# Mutating a nanobody against a PadR-like regulator

The target was a bacterial transcriptional regulator of the PadR-like family.

Target sequence: MATKALIAASTKPMVLSILSYGENYGYNIIQEVERMSGGELQWTDAMLYPVLKRMEKEKLISSRWVKTESGRKRKYYKITDTGRAKLTEEKTQWLNVNTIFESLWGNQDRLSLTEIQIPIQ

The site spanned a helical surface, including Y27, D45 and Y49, and neighbouring strands, where W65 lay beside the basic run R72, K73, R74 and K75. The binder was a 118-residue nanobody.

Starting sequence: QVQLVETGGGLVQPGGSLKLSCAASGSISSILQMGWYRQAPGKQRELVATMFWDDSTYSEDSVKGRFTISRDNAKNTVYLQMNSLKPEDTAVYYCNAEVHGGRLRDYWGQGTQVTVSS

Predicted complex (target, then binder):
Amino acid sequence: MATKALIAASTKPMVLSILSYGENYGYNIIQEVERMSGGELQWTDAMLYPVLKRMEKEKLISSRWVKTESGRKRKYYKITDTGRAKLTEEKTQWLNVNTIFESLWGNQDRLSLTEIQIPIQ
Amino acid sequence: QVQLVETGGGLVQPGGSLKLSCAASGSISSILQMGWYRQAPGKQRELVATMFWDDSTYSEDSVKGRFTISRDNAKNTVYLQMNSLKPEDTAVYYCNAEVHGGRLRDYWGQGTQVTVSS
């Protein structure tokens, strides 16, 4: 289970990534995150909607009312140009950290002494 | 679970006003959206106005400018101020609360009658 700090730090870039593929509404965003994470990330309304409100205030996303076939109105969110620029920045930062961890963990998870010994033996 | 109680319906003359209230209780922190639907005799239930968690609102064209949705500071009671009432506004008005939390669920009140006639 991911820590609260990791979830909080990753929510904005995950939302921007999902919306970069098209408009979406909060319930479906929660379901997509759960599906893609194999159930490891089970976001709640209480966690997601304050983030969406703040992202809209920062102009990273915008919203509009969309009529569903059931006659209901749902609030859909769309990534803005500013949001796409922020997503690019977020991607770079997360990938850089991941690269550092892969290097550190790869050194600790050395393949085998056989592979090391073959080139020098 | 969410329970909804509507108040404020009644009989009013054309051109009059009414204010409906819908108080939510129970697991209200999970409510995403609250609003009103109405159903006139022989007609399908239709959306009137709704308010989203972020205080944004939507109203159907037939009531824009006449009906205003609002809520209290605690966000567990929504109001529908209905002005310039017309006979075609006669209906049972139902409060609705929509919740998420990984499941789409609706909760409905029992309804309150609004009758506009001279």
């Amino acid at each position: 289970m991911a820590t609260k700090a990791l979830i909080a730090a990753s929510t904005k870039p995950m939302v921007l990534s999902i919306l970069s593929y098209g408009e979406n509404y909060g319930y479906n965003i929660i379901q997509e995150v759960e599906r893609m994470s194999g159930g490891e990330l089970q976001w709640t309304d209480a966690m997601l909607y304050p983030v969406l409100k703040r992202m809209e205030k920062e102009k990273l996303i915008s919203s509009r009312w969309v009529k569903t076939e059931s006659g209901r109105k749902r609030k859909y969110y769309k990534i803005t140009d500013t949001g796409r620029a922020k997503l690019t920045e977020e991607k770079t930062q997360w990938l850089n950290v991941n690269t550092i961890f892969e290097s550190l963990w790869g050194n600790q998870d050395r393949l085998s002494l056989t592979e090391i010994q073959i080139p020098i033996q | 679970q969410v329970q909804l109680v509507e108040t404020g319906g009644g009989l009013v003359q054309p051109g009059g006003s009414l204010k409906l209230s819908c108080a939510a209780s129970g697991s209200i922190s999970s409510i995403l959206q609250m609003g009103w639907y109405r159903q006139a005799p022989g007609k399908q239930r239709e959306l009137v106005a709704t308010m989203f968690w972020d205080d944004s609102t939507y109203s159907e064209d037939s009531v824009k400018g006449r009906f205003t949705i609002s809520r209290d500071n605690a966000k567990n009671t929504v109001y529908l101020q209905m002005n310039s009432l017309k006979p075609e506004d006669t209906a049972v008005y139902y409060c609705n609360a929509e919740v998420h939390g990984g499941r789409l669920r609706d909760y409905w009140g029992q309804g309150t009658q609004v009758t506009v006639s001279s």

Residues are numbered sequentially along each chain, without an antibody scheme. Each variant was made from, and compared with, the best design so far, the incumbent. All structures and outcomes here were computed, and none was measured in an assay.

## 1. L104A

Against the incumbent, L104A was predicted to bind more weakly. This CDR3 leucine had rested against the target's Y27, and with alanine the complex could not be modelled confidently. A lone methyl group was probably too short to cover the ring.

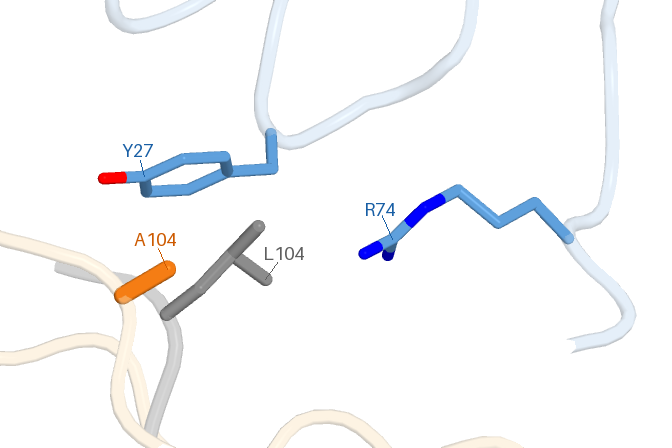
L104A near target Y27 and R74, with the old side chain in gray, the new one in orange and target residues in blue. In every panel, a dashed line is a polar contact in that particular model; the discussion ignores those that don't recur across predictions.

## 2. S56P

With S56P, the binder's predicted hold on the target loosened. The CDR2 serine had hydrogen-bonded to target K75, and the variant had no reliable pose. Proline lacks a hydroxyl and restricts the backbone, either of which could have mattered.

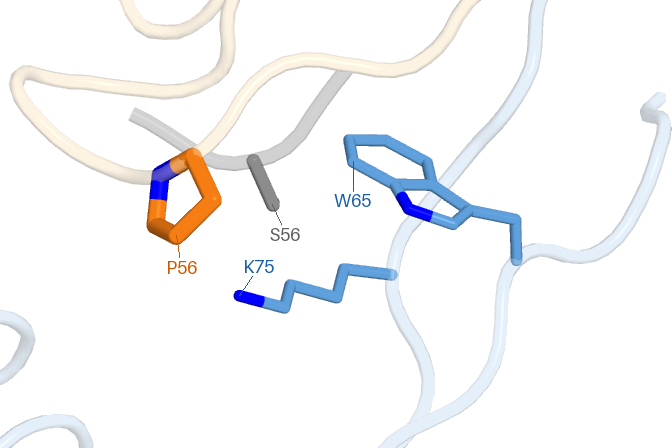
S56P beside target W65 and K75.

## 3. G101N/L104V

For G101N/L104V, binding was expected to be weaker than the incumbent's. In CDR3, the G101 backbone had hydrogen-bonded to target D45 while L104 lay against target Y27; the new contacts were uncertain. Asparagine may have strained a turn suited to glycine, or valine may have fallen short of the ring, but the effects could not be separated.

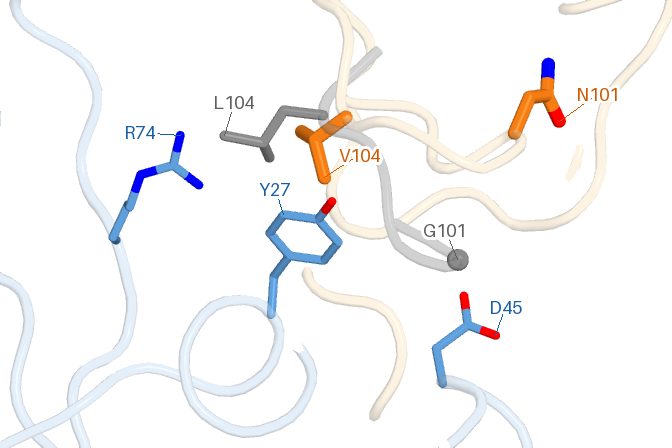
G101N/L104V with target Y27, D45 and R74.

## 4. S56H

The S56H variant was predicted to lose affinity. An imidazole replaced the hydroxyl that had bonded to target K75, and no dependable complex emerged. Histidine can also accept a hydrogen bond, so its size or geometry was the likelier problem.

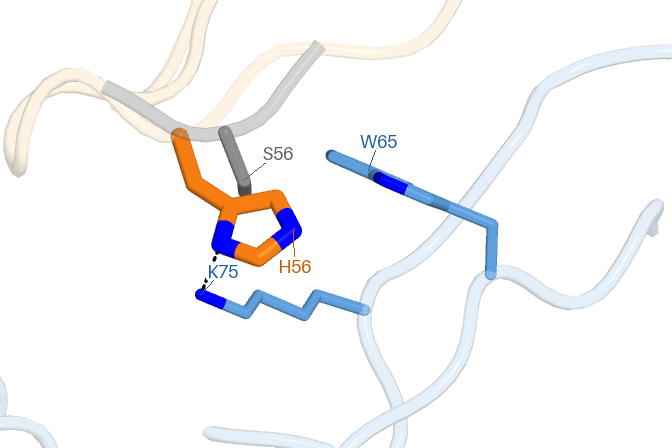
S56H near target W65 and K75.

## 5. L104P

Compared with the incumbent, L104P came out weaker in the prediction. The binder's placement became uncertain without the leucine that had met target Y27. Proline is nonpolar but compact, so, taken with alanine, it suggested that reach mattered here, although it may also have distorted CDR3.

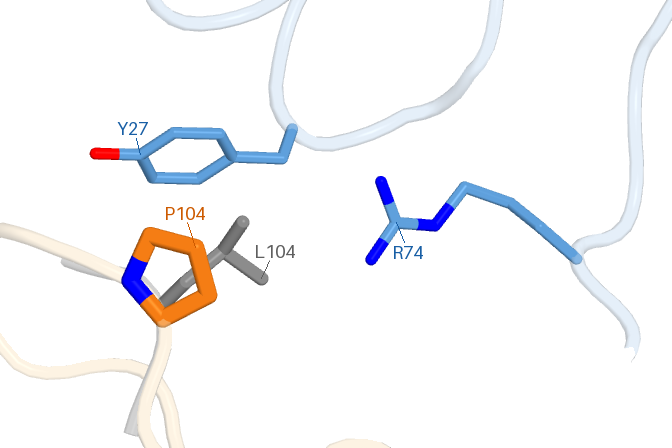
L104P with target Y27 and R74.

## 6. D106Q

The D106Q mutation loosened the modelled hold. This CDR3 aspartate had formed a salt bridge with target R72, which neutral glutamine could not reproduce. That uncompensated loss was a plausible cause, though there was no trustworthy pose to check it against.

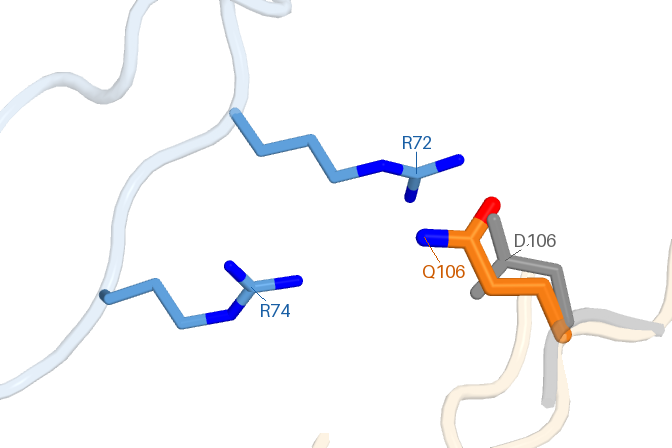
D106Q, with the variant laid onto the earlier design's pose, near target R72 and R74.

## 7. D54E

For D54E, the expectation was weaker binding than the incumbent's. In CDR2, D54 had made a salt bridge with target K75 while sitting close to the like-charged target E56. The variant could not be placed with confidence. Glutamate kept the charge, but its extra methylene may have moved the carboxylate away from the lysine or toward the acid.

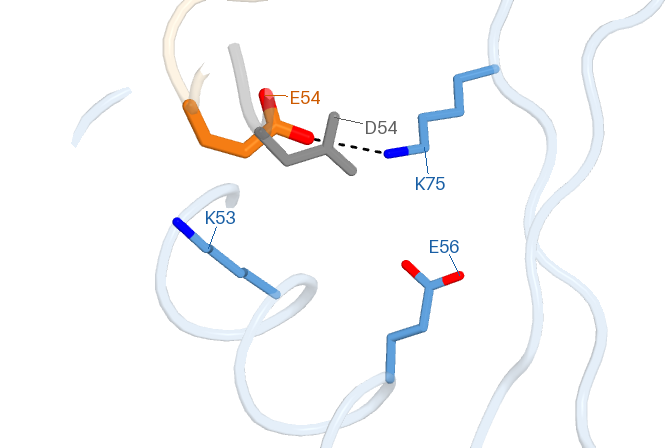
D54E among target K53, E56 and K75.

## 8. Y58W

The Y58W variant was predicted to gain affinity and became the incumbent. Like tyrosine, tryptophan at this CDR2 position lay against target W65 and K73, while binder L32 picked up a contact with target D45. With the partners of position 58 unchanged, the larger indole presumably covered the target's ring and the aliphatic stem of its lysine more fully.

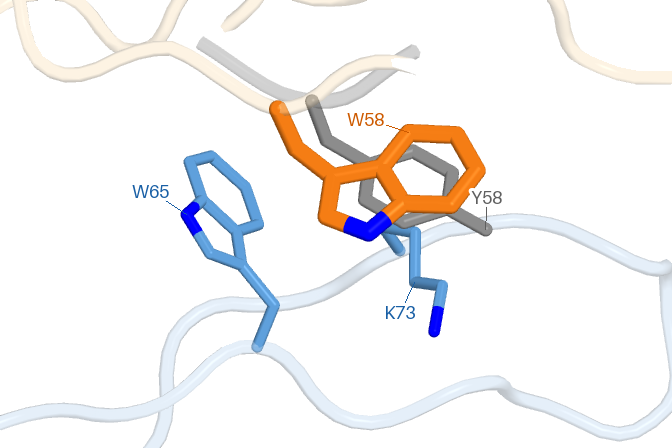
Y58W beside target W65 and K73.

## 9. E98Y

Against the new incumbent, E98Y was computed to bind far more weakly. The CDR3 glutamate had leaned on target R72 and formed salt bridges with both it and R74. Tyrosine gave no convincing complex, probably because it put a bulky neutral ring where those arginines had found a countercharge.

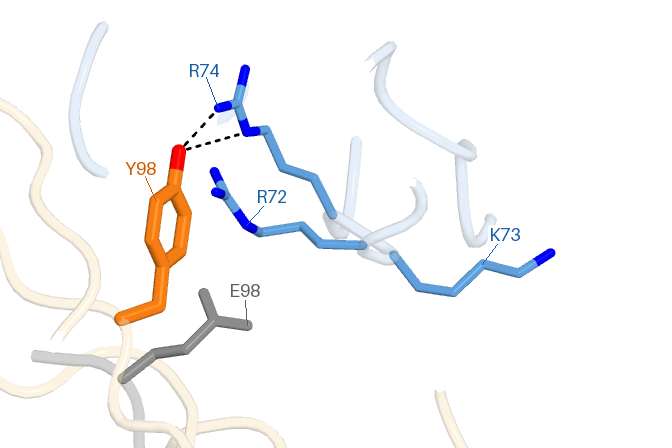
E98Y with target R72, K73 and R74.

## 10. H100L

With H100L, the predicted hold became much looser. H100, in CDR3, had nestled against target Y27 and D45, and the leucine variant's contacts could not be established. Histidine offers a flat face to an aromatic ring and a polar edge to a carboxylate, a combination this spot seemed to favor.

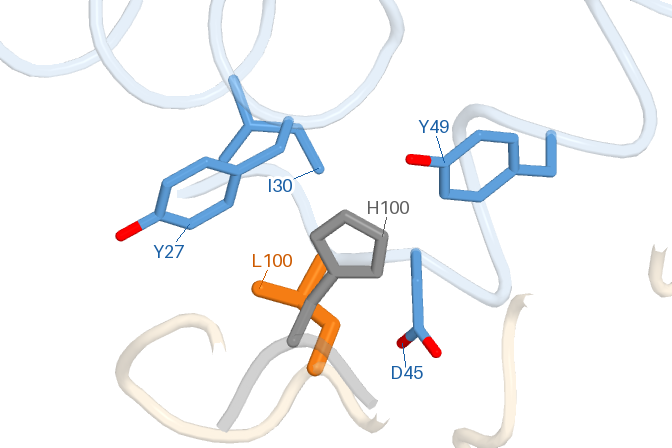
H100L amid target Y27, I30, D45 and Y49.

## 11. S56V

For S56V, binding was expected to fall far below the incumbent's. Valine could not make serine's side-chain hydrogen bond to target K75, and the pose was again unresolved. Proline, histidine and valine all added bulk and removed the hydroxyl, which pointed to a preference for a small polar residue.

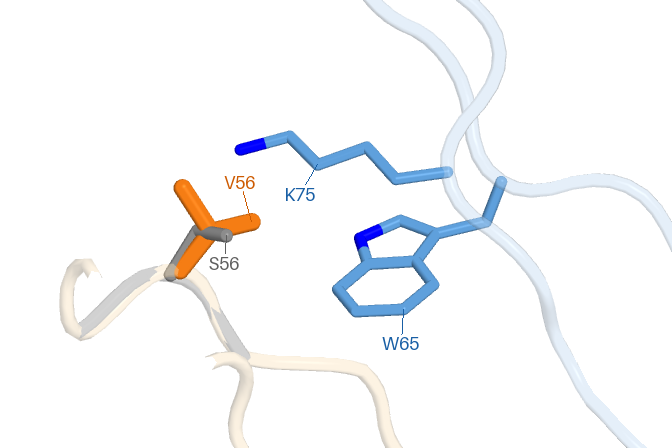
S56V, superimposed on the earlier design's pose, beside target W65 and K75.

## 12. F52L

The F52L variant gained predicted affinity and was carried forward with Y58W. The CDR2 phenylalanine had touched target Y49, W65 and K75; leucine kept Y49 and K75 but left W65.

Around it, binder W53 gained contact with target A46, S56 settled against target K75, and the L104 backbone hydrogen-bonded to target Y27. Binder D54 was no longer close to target E56, though L32 lost target D45. The smaller side chain may have let the whole interface seat more comfortably.

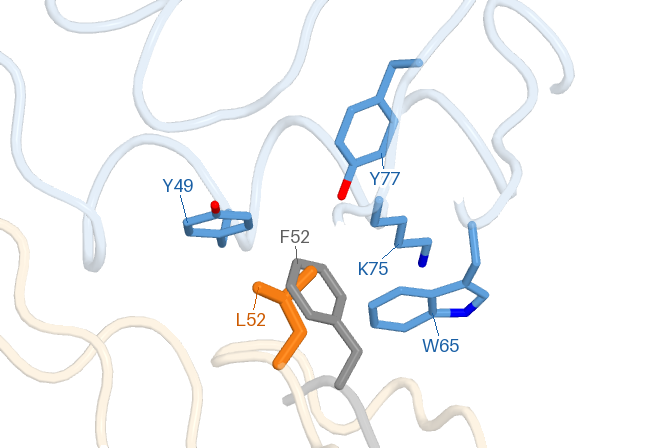
F52L with target Y49, W65, K75 and Y77.

## 13. L32Q/T50H

Relative to the incumbent, L32Q/T50H was predicted to be far weaker. L32 in CDR1 had rested on target Y49, and T50 in CDR2 on target W65; afterwards no binding mode was well defined. Glutamine made a hydrophobic contact polar and histidine may have crowded the tryptophan, so either or both could have been responsible.

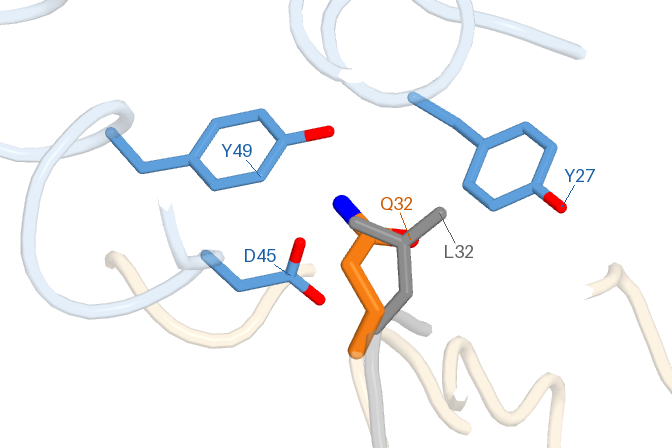
L32Q near target Y27, D45 and Y49.

## 14. D54F

The D54F mutation loosened the computed hold. Aspartate had touched target Y49 and paired with K75. Phenylalanine instead spread across target D45, A46 and Y49, and binder L52 regained target W65. The added packing apparently did not repay the lost salt bridge. Together with D54E, this suggested that both charge and length mattered.

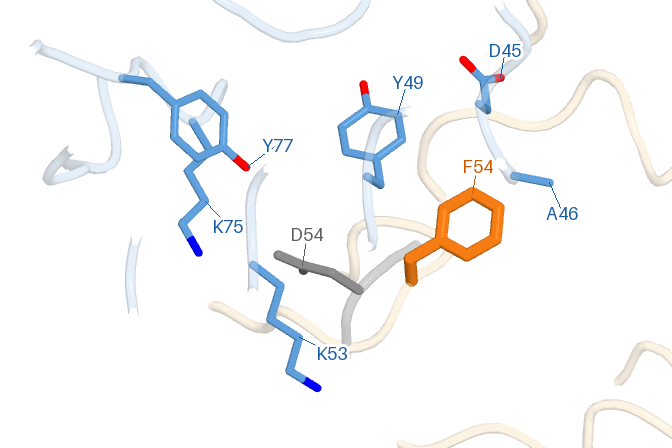
D54F among target D45, A46, Y49, K53, K75 and Y77.

## 15. W53Y/R103G

For W53Y/R103G, binding was expected to be stronger than the incumbent's, and both mutations were kept. In CDR2, tyrosine retained tryptophan's contacts with target D45, A46 and Y49 but gave up P50. Position 103, in CDR3, only grazed target Y27 before and after, and binder S30 gained a hydrogen bond to target D45.

A smaller ring may have fitted the helix better, or glycine may have relaxed CDR3 and removed positive charge near a basic site. Neither mutation was tested alone, so the gain belonged to the pair.

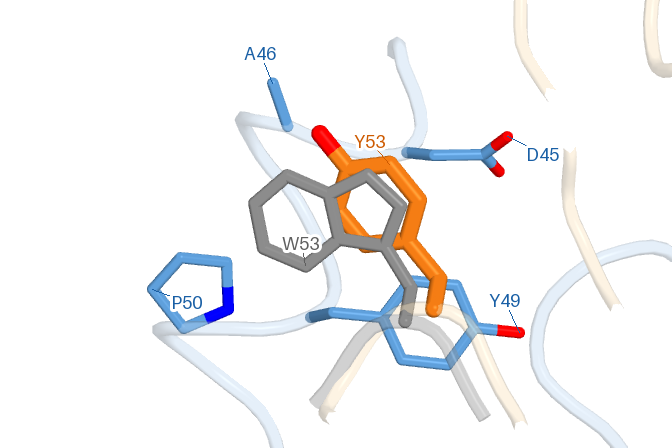
W53Y with target D45, A46, Y49 and P50.

## 16. L32I

Against the incumbent, L32I was predicted to be about equivalent and was not kept. Isoleucine preserved the CDR1 contact with target Y49 and added D45, while binder S30 lost its hydrogen bond to that aspartate. The gain and loss may simply have cancelled.

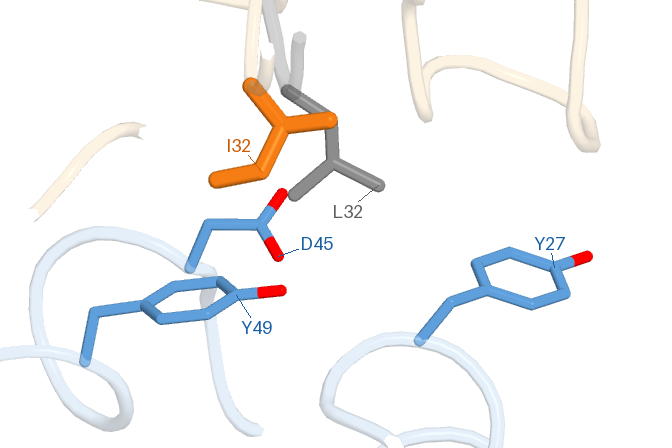
L32I beside target Y27, D45 and Y49.

## 17. D106Y

With D106Y, the modelled hold was neither clearly tighter nor looser, so the incumbent stood. In place of aspartate's salt bridge, tyrosine lay against target R72 and hydrogen-bonded to R74. Binder Y37 gained a hydrogen bond to target R72, whereas binder E98 lost its salt bridge to that arginine and S30 its bond to target D45. These new contacts seemed to compensate for the missing charge as glutamine had not, although D106Q was tested in an earlier background.

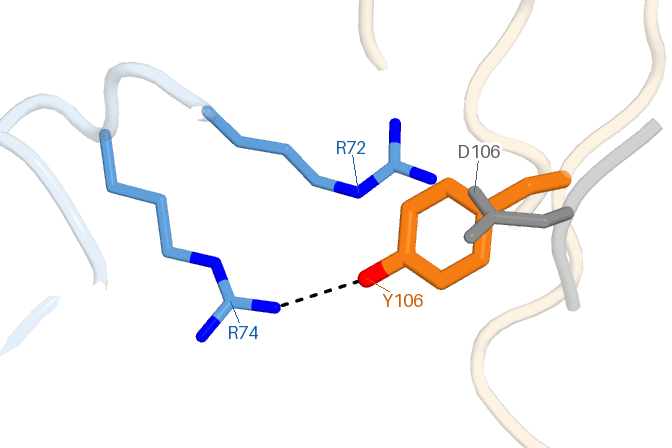
D106Y near target R72 and R74.

## The best design

The best design was variant 15, which carried F52L/W53Y/Y58W/R103G. It was predicted to bind far better than the starting nanobody, with a confidently modelled interface.

Final sequence: QVQLVETGGGLVQPGGSLKLSCAASGSISSILQMGWYRQAPGKQRELVATMLYDDSTWSEDSVKGRFTISRDNAKNTVYLQMNSLKPEDTAVYYCNAEVHGGGLRDYWGQGTQVTVSS

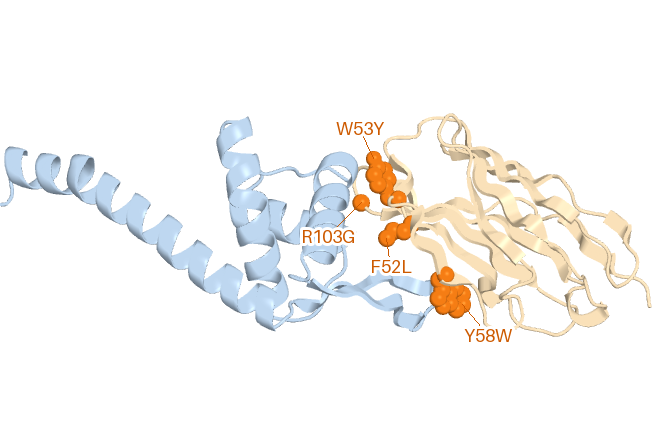
The final complex, with the target in pale blue, the binder in pale orange and side chains that differ from the start as orange spheres.

## What this target wants

Along the target's basic strand, the predictions favored well-placed binder acids: E98 against R72 and R74, and the short D54 against K75, supported by the small hydroxyl side chain of S56. Binder position 106 could meet target R72 with either aspartate or tyrosine.

The target's aromatics called for a matched fit more than sheer bulk. The models preferred a large ring at binder position 58, against target W65 and K73, but leucine over phenylalanine at 52. Target Y49 was also well served by leucine or isoleucine at binder position 32 and by tyrosine at 53, the latter tested only alongside G103. Near target Y27, the favored binder residues were a full-length leucine at 104 and histidine at 100, which also hydrogen-bonded to target D45 in the final model.

The predictions argued against enlarging binder S56, shortening L104, lengthening or neutralizing D54, and placing glutamine at 106. The steepest predicted losses came from E98Y, H100L, S56V and the L32Q/T50H pair.